# Reading an interface: a helical minibinder and a DUF4625 protein

We start with a 63-residue minibinder made of three helices. It lies against a DUF4625 domain-containing protein from Bacteroidaceae, resting its first two helices on a patch of strands and loops. Every structure and binding outcome here is computed, and none is measured.

Target sequence: MKNYILAIAVLLSGMATSCNKDAEGAVYAESEMAFSFVNSKQVMETGTENTGIVKVPVYRSSRNGEAKVQVVLDEKAVAENVLKLQTPEVTFKDGEPAAYVELNFSLANRSEKKKYVAVLTFKEGTHLSPSAKASTEITIQQK

Starting binder: SYMEELLKEFKEDIHNFSPEDAEEYLKIYMEEIDNYANEEQEELAEKIIEEMKEAYEEFAKSQ

Modelled complex:
């Protein structure tokens, strides 16, 4: 399965290119830079691994220029040291509408390893897109 | 299931994007499916991905 998306991505790159119409110029023209999480939640199946990396996608309203946004991990997850932000700042490169925040996880010090849930939120004061997902839920689980 | 929830969310949210940005959005969702699905879920994952692609193509055509 893991190789499945690489093959799909190659195929879709060609399809997406052929399907791209420049209809969005006026509608998506510049306004204030706004942010949103891509997903309202994500679930990571860790198998037998007790440590690893979680990548959480974030998008912005314009791909023009470099942009940065801050995220905050909920206090419980910080206190329990189960998830750690590698950096609280997400940087978007010029031309890219999406970027990832990366977190390290560790279940090594927990007696209960089947499921852990935490919330990631944009820093207070962040400009949000219409209908934005201002927070997202991260679930780490083992079978 | 989580993958079916991702498909629903994708279909709801794609209309918030330009066609060019929607392509990147599709790639992000497909990567999430790939990272989540295990061997027992390969058929469902393939079906979900095909449905996401079809939704993207329909959206891109309508622009």
């Amino acid at each position: 399965m893991k190789n499945y998306i690489l093959a799909i991505a190659v195929l879709l790159s060609g399809m997406a290119t052929s399907c791209n119409k420049d209809a969005e110029g006026a509608v998506y023209a510049e306004s204030e830079m706004a942010f949103s999480f891509v997903n309202s939640k994500q679930v990571m199946e860790t198998g037998t691994e007790n440590t690893g990396i979680v990548k959480v996608p974030v998008y912005r309203s314009s791909r023009n220029g470099e942009a940065k946004v801050q995220v905050v991990l909920d206090e419980k997850a910080v206190a329990e040291n189960v998830l750690k932000l590698q950096t609280p700042e997400v940087t978007f490169k010029d031309g890219e509408p999406a970027a990832y925040v990366e977190l390290n996880f560790s279940l090594a010090n927990r007696s209960e390893k089947k499921k852990y849930v935490a919330v990631l939120t944009f820093k207070e004061g962040t400009h949000l897109s219409p209908s934005a997902k201002a927070s997202t839920e991260i679930t780490i689980q083992q079978k | 299931s989580y993958m079916e929830e991702l498909l629903k969310e994708f279909k709801e949210d794609i209309h918030n994007f330009s066609p060019e940005d929607a392509e990147e959005y599709l790639k992000i969702y497909m990567e999430e499916i790939d990272n989540y699905a295990n061997e027992e879920q390969e058929e469902l994952a393939e079906k979900i991905i095909e449905e996401m692609k079809e939704a993207y193509e329909e959206f891109a055509k309508s622009q």

On helix 1, the binder's Tyr2 lies against the target's Lys41, Gln42 and Val43. The binder's Glu5 pairs with target Lys41, while its Glu9 and Asp13 pair with target Lys133. Just past that helix, binder Phe17 meets target Tyr59. Helix 2 then runs from the target's Arg63 and Pro97, across Val38 and Pro57, to Val43 and Glu45.

We compare each mutant with the best design so far, beginning with this one.

## 1. K53N

In the K53N mutant, predicted recognition of the target is about the same. Binder position 53 is on helix 3, and neither lysine nor asparagine makes a lasting contact there. Elsewhere, binder Glu31 loses its hydrogen bond to target Tyr100, at no evident cost. We keep the starting design.

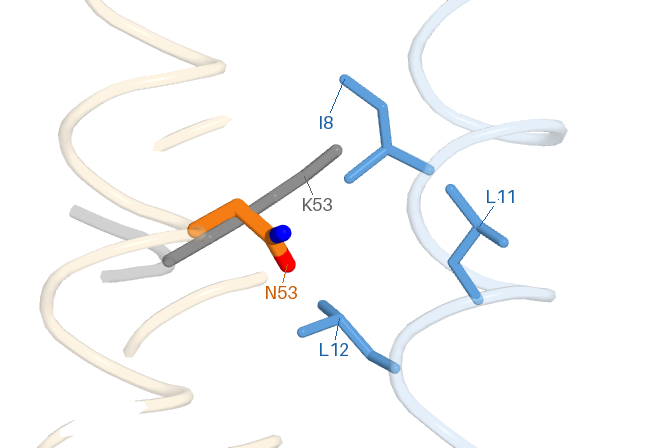
K53N, with the old side chain in gray, the new one in orange, and target Ile8, Leu11 and Leu12 in blue. Each close-up shows one of several predicted models, with close polar atoms joined by dashes; some don't hold up in repeat predictions, and the text doesn't count them.

## 2. E9S, E23G and D34W

With E9S, E23G and D34W in place, the binder is predicted to bind far worse, and has no reliable placement on the target. Binder Glu23 and Asp34 have no stable contacts to lose. Glu9, however, touches target Asn39, hydrogen-bonds to the side chain and backbone of Ser40, and pairs with Lys133. Serine is probably too short for that job, though glycine could also weaken helix 2.

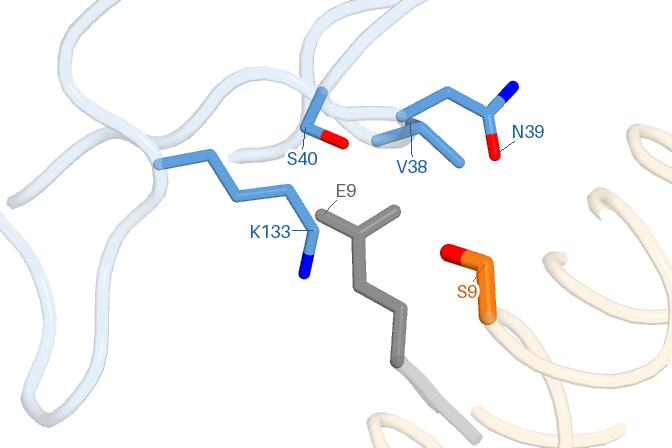
E9S with target Val38, Asn39, Ser40 and Lys133.

## 3. E9D and Y36Q

As for E9D with Y36Q, predicted binding suffers badly, and the complex becomes uncertain. Aspartate keeps the charge at binder position 9 but is one carbon shorter. Glutamine at 36 removes a ring that rests on target Val43 and Glu45. Either loss could matter, and we cannot separate them.

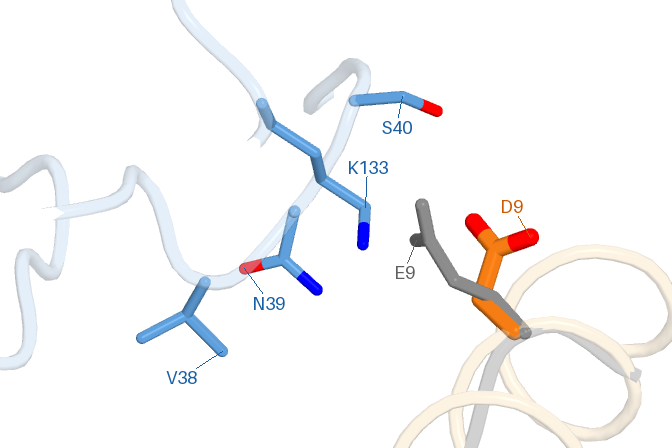
E9D laid onto the earlier pose, with target Val38, Asn39, Ser40 and Lys133.

## 4. Y2Q

It would seem that Y2Q leaves predicted affinity much lower. No convincing pose remains, and this time a single substitution is responsible. Binder Tyr2 covers the target strand from Lys41 to Val43 and hydrogen-bonds to the Val43 backbone. Glutamine can form hydrogen bonds too, so the missing ingredient is probably the broad, rigid ring.

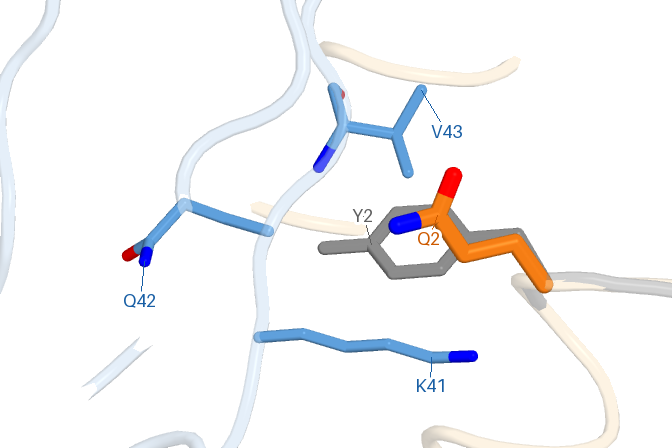
Y2Q laid onto the earlier pose, with target Lys41, Gln42 and Val43.

## 5. E57I

If we introduce E57I, the target is expected to find an essentially unchanged partner. This is helix 3 again, and binder position 57 stays out of regular contact whether acidic or hydrophobic. Binder Asp21 slips off target Pro97 without apparent penalty. The substitution is not carried forward.

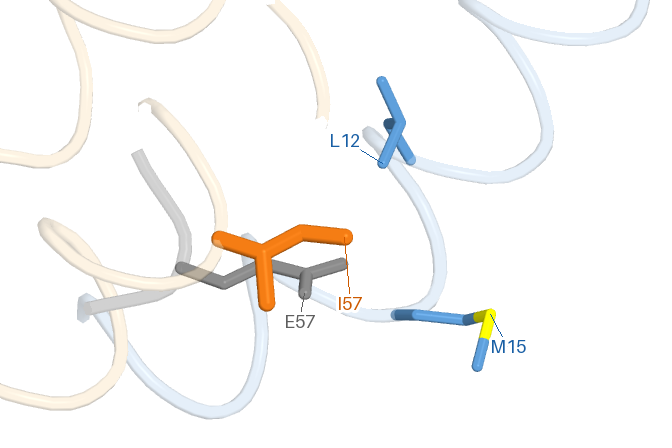
E57I with target Leu12 and Met15.

## 6. E9Y, E46Q and I49T

In the mutant with E9Y, E46Q and I49T, predicted recognition is far poorer, with no dependable pose. Tyrosine puts a bulky, neutral ring where the binder's carboxylate meets target Ser40 and Lys133, which makes it the natural suspect. Binder positions 46 and 49 have no steady hold on the target, although losing Ile49 might disturb the binder's own fold.

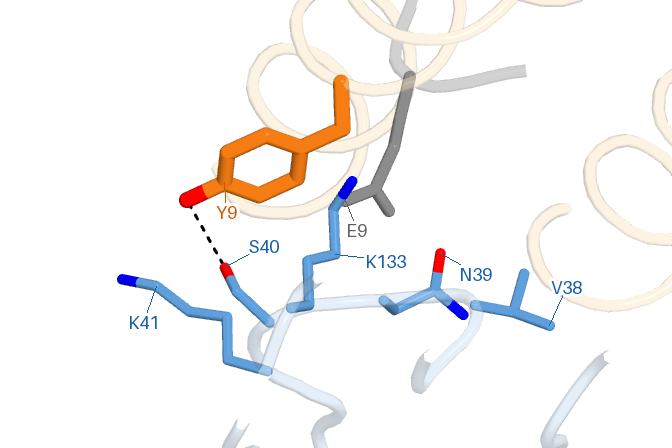
E9Y with target Val38, Asn39, Ser40, Lys41 and Lys133.

## 7. F17Y and D21Y

With F17Y and D21Y in place, the binder is expected to bind worse, and its position is unresolved. The first substitution adds only a hydroxyl to the ring on target Tyr59. The second removes the acid that pairs with target Arg63 and puts a large ring near Pro97. That is the more drastic chemistry, but this pair cannot assign the blame. The starting design still stands.

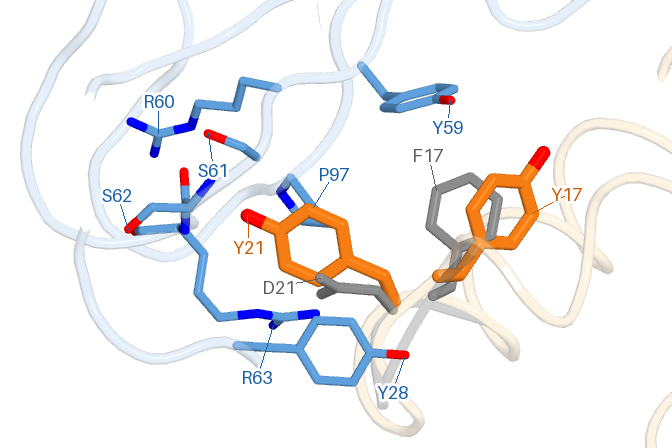
D21Y and F17Y laid onto the earlier pose, with target residues including Tyr59, Arg63 and Pro97.

## 8. E32K

Turning to E32K, predicted binding improves greatly. Binder Glu32, on helix 2, only grazes target Gln42 and Val43, whereas lysine settles against Asn39 and Pro57. The pose shifts: binder Glu9 gains a hydrogen bond to target Asn39, and binder Tyr29 loses one to the Val38 backbone.

No salt bridge to the new lysine appears. The benefit may instead come from replacing a poorly placed acid with a side chain that fits this surface. This mutant becomes the best design so far.

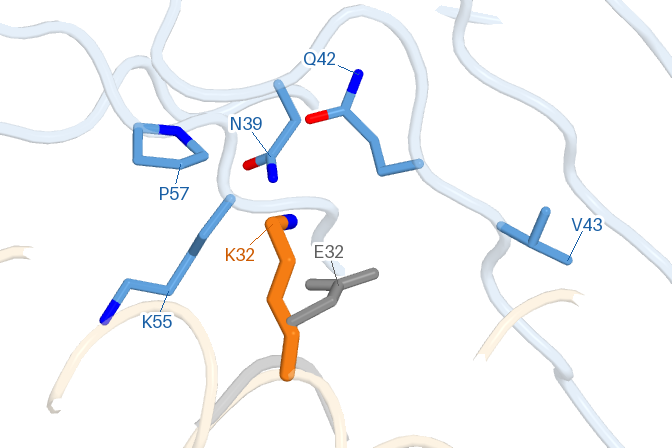
E32K with target Asn39, Gln42, Val43, Lys55 and Pro57.

## 9. E9I and Y29D

E9I with Y29D appears to leave predicted affinity far lower, and no trustworthy complex emerges. Isoleucine's side chain cannot make the hydrogen bonds that binder Glu9 makes to target Asn39 and Ser40. Binder Tyr29, which now touches target Val38 and hydrogen-bonds to Asn39, gives way to a short acid. Both substitutions disturb the same target loop, so either could be responsible.

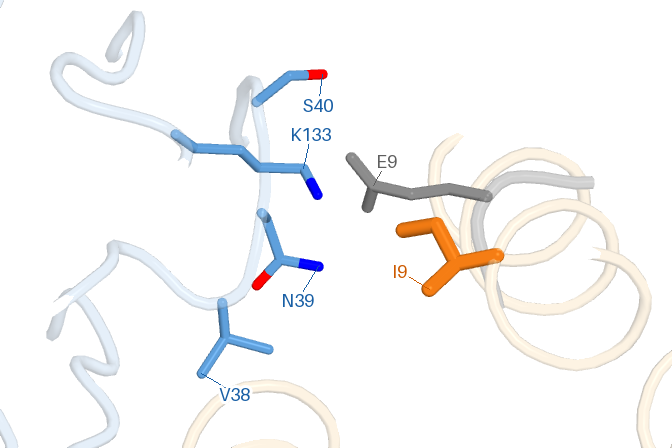
E9I laid onto the earlier pose, with target Val38, Asn39, Ser40 and Lys133.

## 10. E24I, I28T and K32N

Build in E24I, I28T and K32N, and the target is predicted to find a much looser partner. Yet in the shifted pose, binder Ile24 still touches target Pro97, and Thr28 still touches Val38 and Pro57. Binder Asn32 leaves target Pro57, hydrogen-bonds to Asn39 and leans on Gln42. The contacts alone do not explain so large a drop. Perhaps the smaller, more polar residues at 28 and 32 cover this nonpolar patch less well.

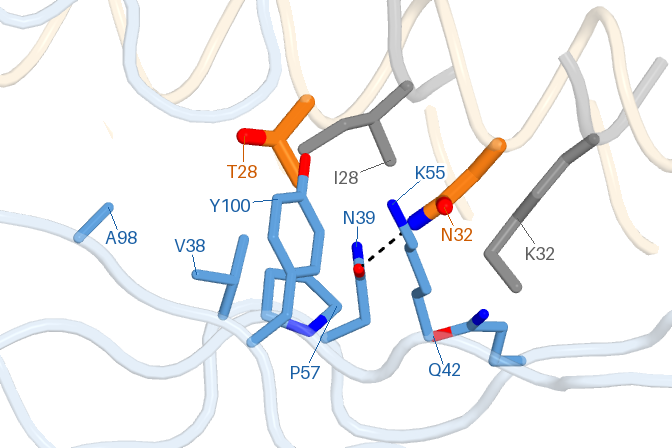
K32N and I28T with target residues including Val38, Asn39, Gln42 and Pro57.

## 11. F17K, Y25F and K32L

In the mutant carrying F17K, Y25F and K32L, computed recognition is intact. Binder Lys17 still lies on target Tyr59, Phe25 meets Val38 and Tyr59, and Leu32 rests on Asn39 and Gln42. As the pose moves, binder Glu9 and Tyr29 lose their hydrogen bonds to target Asn39, while new ones involving backbone atoms form elsewhere.

So, at least in this combination, position 17 needs no ring and position 32 needs no charge. We stay with the E32K design.

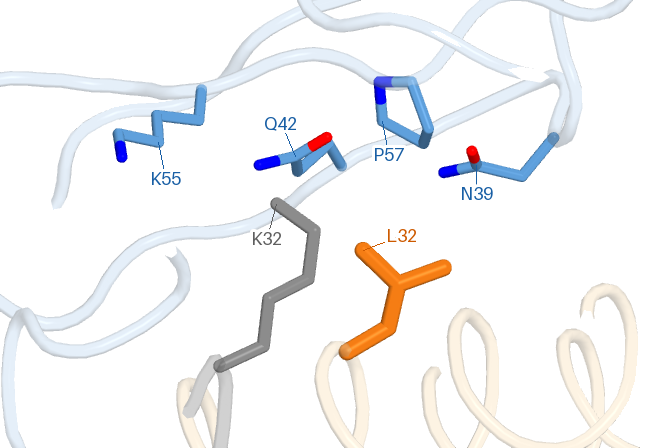
K32L with target Asn39, Gln42, Lys55 and Pro57.

## 12. E24Y and Y25I

With E24Y and Y25I in place, the binder is predicted to bind far better. Binder Tyr24 spreads over target Pro97 and Ala98, where glutamate reached only the proline. Binder Ile25 contacts target Val38, where tyrosine lay on Tyr59. Binder Asp21 now touches and hydrogen-bonds to that Tyr59. The binder's Glu9 also recovers its salt bridge to target Lys133, while Glu20 loses its own to Arg63.

A ring on a proline and an isoleucine on a valine plausibly bury more nonpolar surface, but the credit belongs to the pair. Both go into the new best design so far.

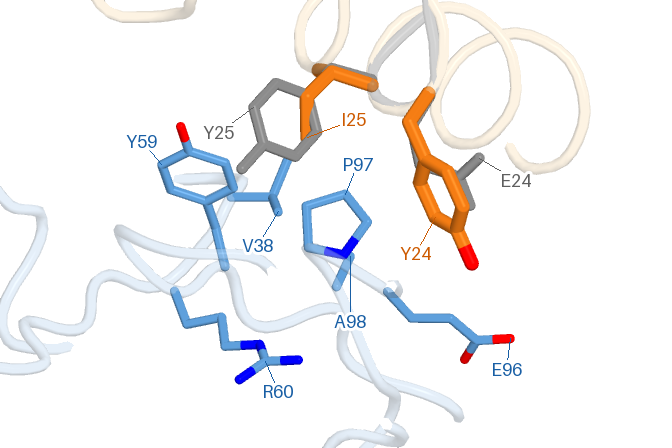
Y25I and E24Y with target residues including Val38, Tyr59, Pro97 and Ala98.

## 13. E20D, Y24E and Y29W

When it comes to E20D, Y24E and Y29W, predicted binding suffers severely, and the pose is in doubt. Binder Glu20 makes a backbone hydrogen bond with target Arg63, which aspartate could in principle keep. Y24E takes the ring off target Pro97 and Ala98, and Y29W puts a larger ring where tyrosine hydrogen-bonds to Asn39. Earlier designs dock with Glu24, so that reversal may not be the whole story.

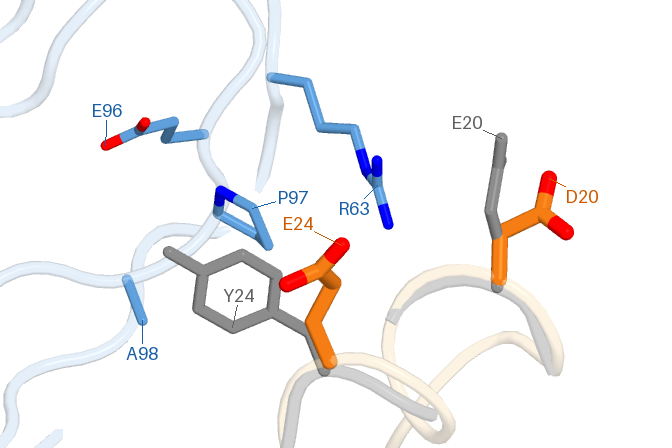
Y24E and E20D laid onto the earlier pose, with target Arg63, Glu96, Pro97 and Ala98.

## 14. E9K

E9K would seem to leave computed affinity far lower, with no credible docking. Here binder position 9 changes alone. Lysine cannot accept the hydrogen bonds that glutamate takes from the target's Asn39 and Ser40 loop, and it brings a positive charge toward Lys133. Together with the serine, aspartate, tyrosine and isoleucine mutants, this suggests a need for both glutamate's carboxylate and its reach.

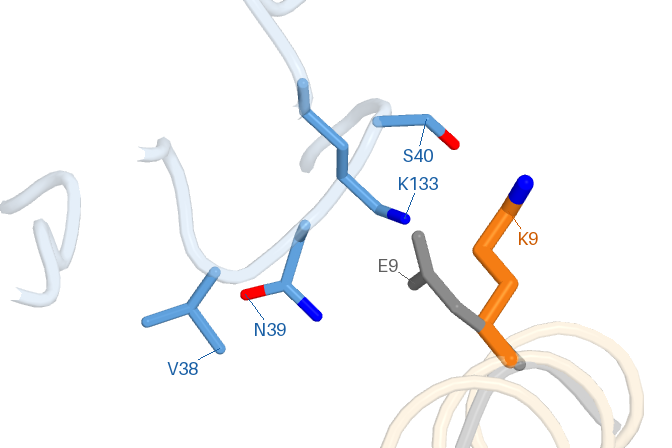
E9K laid onto the earlier pose, with target Val38, Asn39, Ser40 and Lys133.

## 15. D13H

If D13H goes in, the target is expected to find a looser partner. Binder Asp13 forms a salt bridge with target Lys133, which histidine hardly reaches. Binder Glu9 loses its bridge to that lysine too, and a new hydrogen bond from binder Tyr2 to the target's Lys41 backbone does not make up the difference. Lys133 seems to favor an acid at 13, so we keep aspartate.

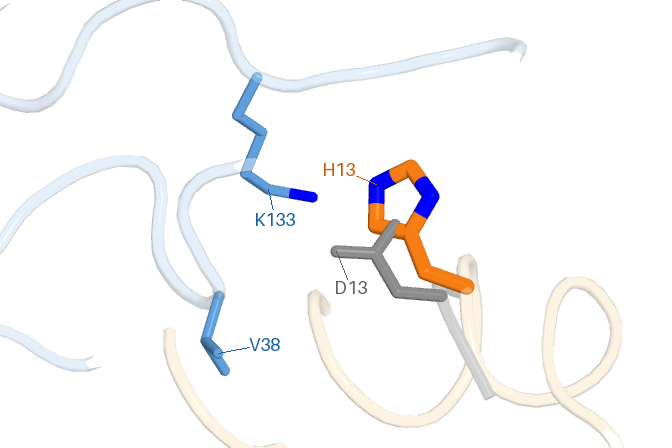
D13H with target Val38 and Lys133.

## 16. E20S, Y29I and E31A

In the mutant with E20S, Y29I and E31A, predicted recognition holds roughly level. Binder Ser20 keeps the backbone hydrogen bond with target Arg63. Binder Ile29 trades a hydrogen bond to target Asn39 for contact with Val38, and Ala31 gives up the bond to Tyr100. Binder Glu9 loses its hydrogen bond to Asn39 and its salt bridge, but sits closer against target Ser40, while binder Leu6 meets Asn39. These exchanges apparently balance, and the best design so far is unchanged.

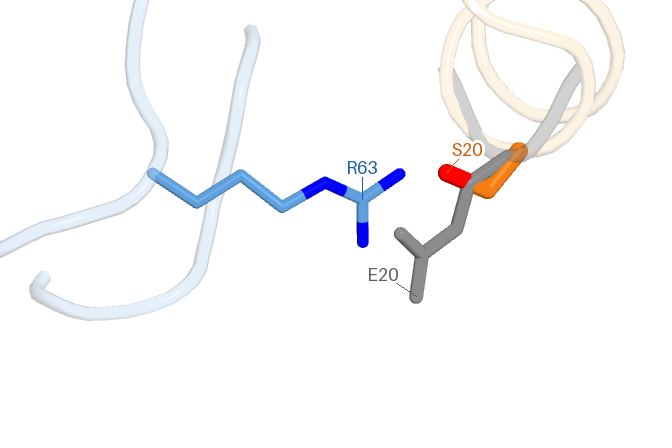
E20S with target Arg63.

## 17. N16K, F17Y and K32Q

With N16K, F17Y and K32Q in place, the binder is predicted to bind better. Binder Asn16 only brushes target Tyr59 and Ser131. The longer lysine hydrogen-bonds to the Ser131 backbone, although it approaches the like charge of target Lys133. Binder Tyr17 stays on target Tyr59, which makes D21Y the likelier culprit in mutant 7.

Binder Gln32 hydrogen-bonds to target Asn39, in place of lysine's contacts with Asn39, Gln42 and Pro57. The pose shifts, and the binder loses Tyr29's bond to Asn39 and Glu9's salt bridge. We cannot single out one substitution, and all three are carried forward.

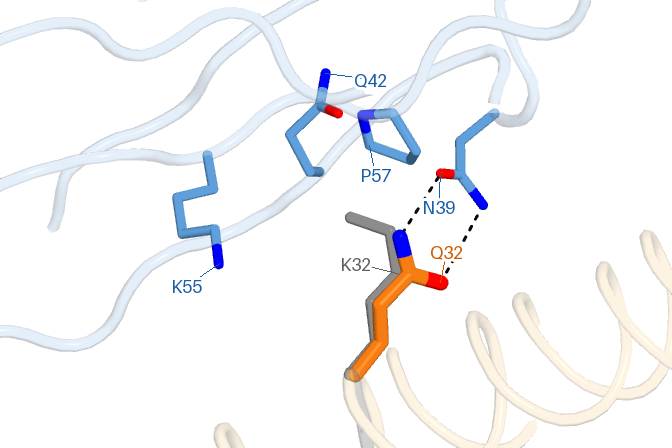
K32Q with target Asn39, Gln42, Lys55 and Pro57.

## What this target wants

Mutant 17 is the best design overall. It combines N16K, F17Y, E24Y, Y25I and E32Q, has a confidently modelled interface, and is predicted to bind far better than the start.

Final binder: SYMEELLKEFKEDIHKYSPEDAEYILKIYMEQIDNYANEEQEELAEKIIEEMKEAYEEFAKSQ

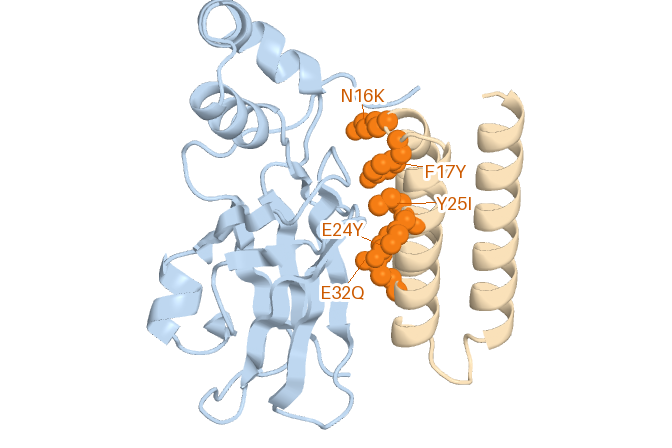
The final complex, with the target in pale blue, the binder in pale orange, and side chains that differ from the start as orange spheres.

On the binder's first helix, the predictions favor tyrosine at 2 against target Gln42 and Val43, glutamate at 9 for the Asn39 and Ser40 loop, and an acid at 13 facing Lys133. Glu9 keeps its hydrogen bonds to Ser40 in each improved design, while its salt bridge comes and goes.

On the second helix, they favor nonpolar cover, with Tyr24 on target Pro97 and Ala98, Ile25 on Val38, and Ile28 on Pro57. Binder Asp21, by target Tyr59 and Arg63, and Tyr36, on Val43 and Glu45, look worth keeping. All of this rests on combined substitutions. At binder position 32, lysine, glutamine and leucine all appear workable beside target Asn39. Positions 17, 20 and 31 allow some variety, as do 53 and 57 on helix 3.

The predictions argue against replacing the binder's Glu9, removing its ring at 2 or its charge at 13, or returning to glutamate at 32.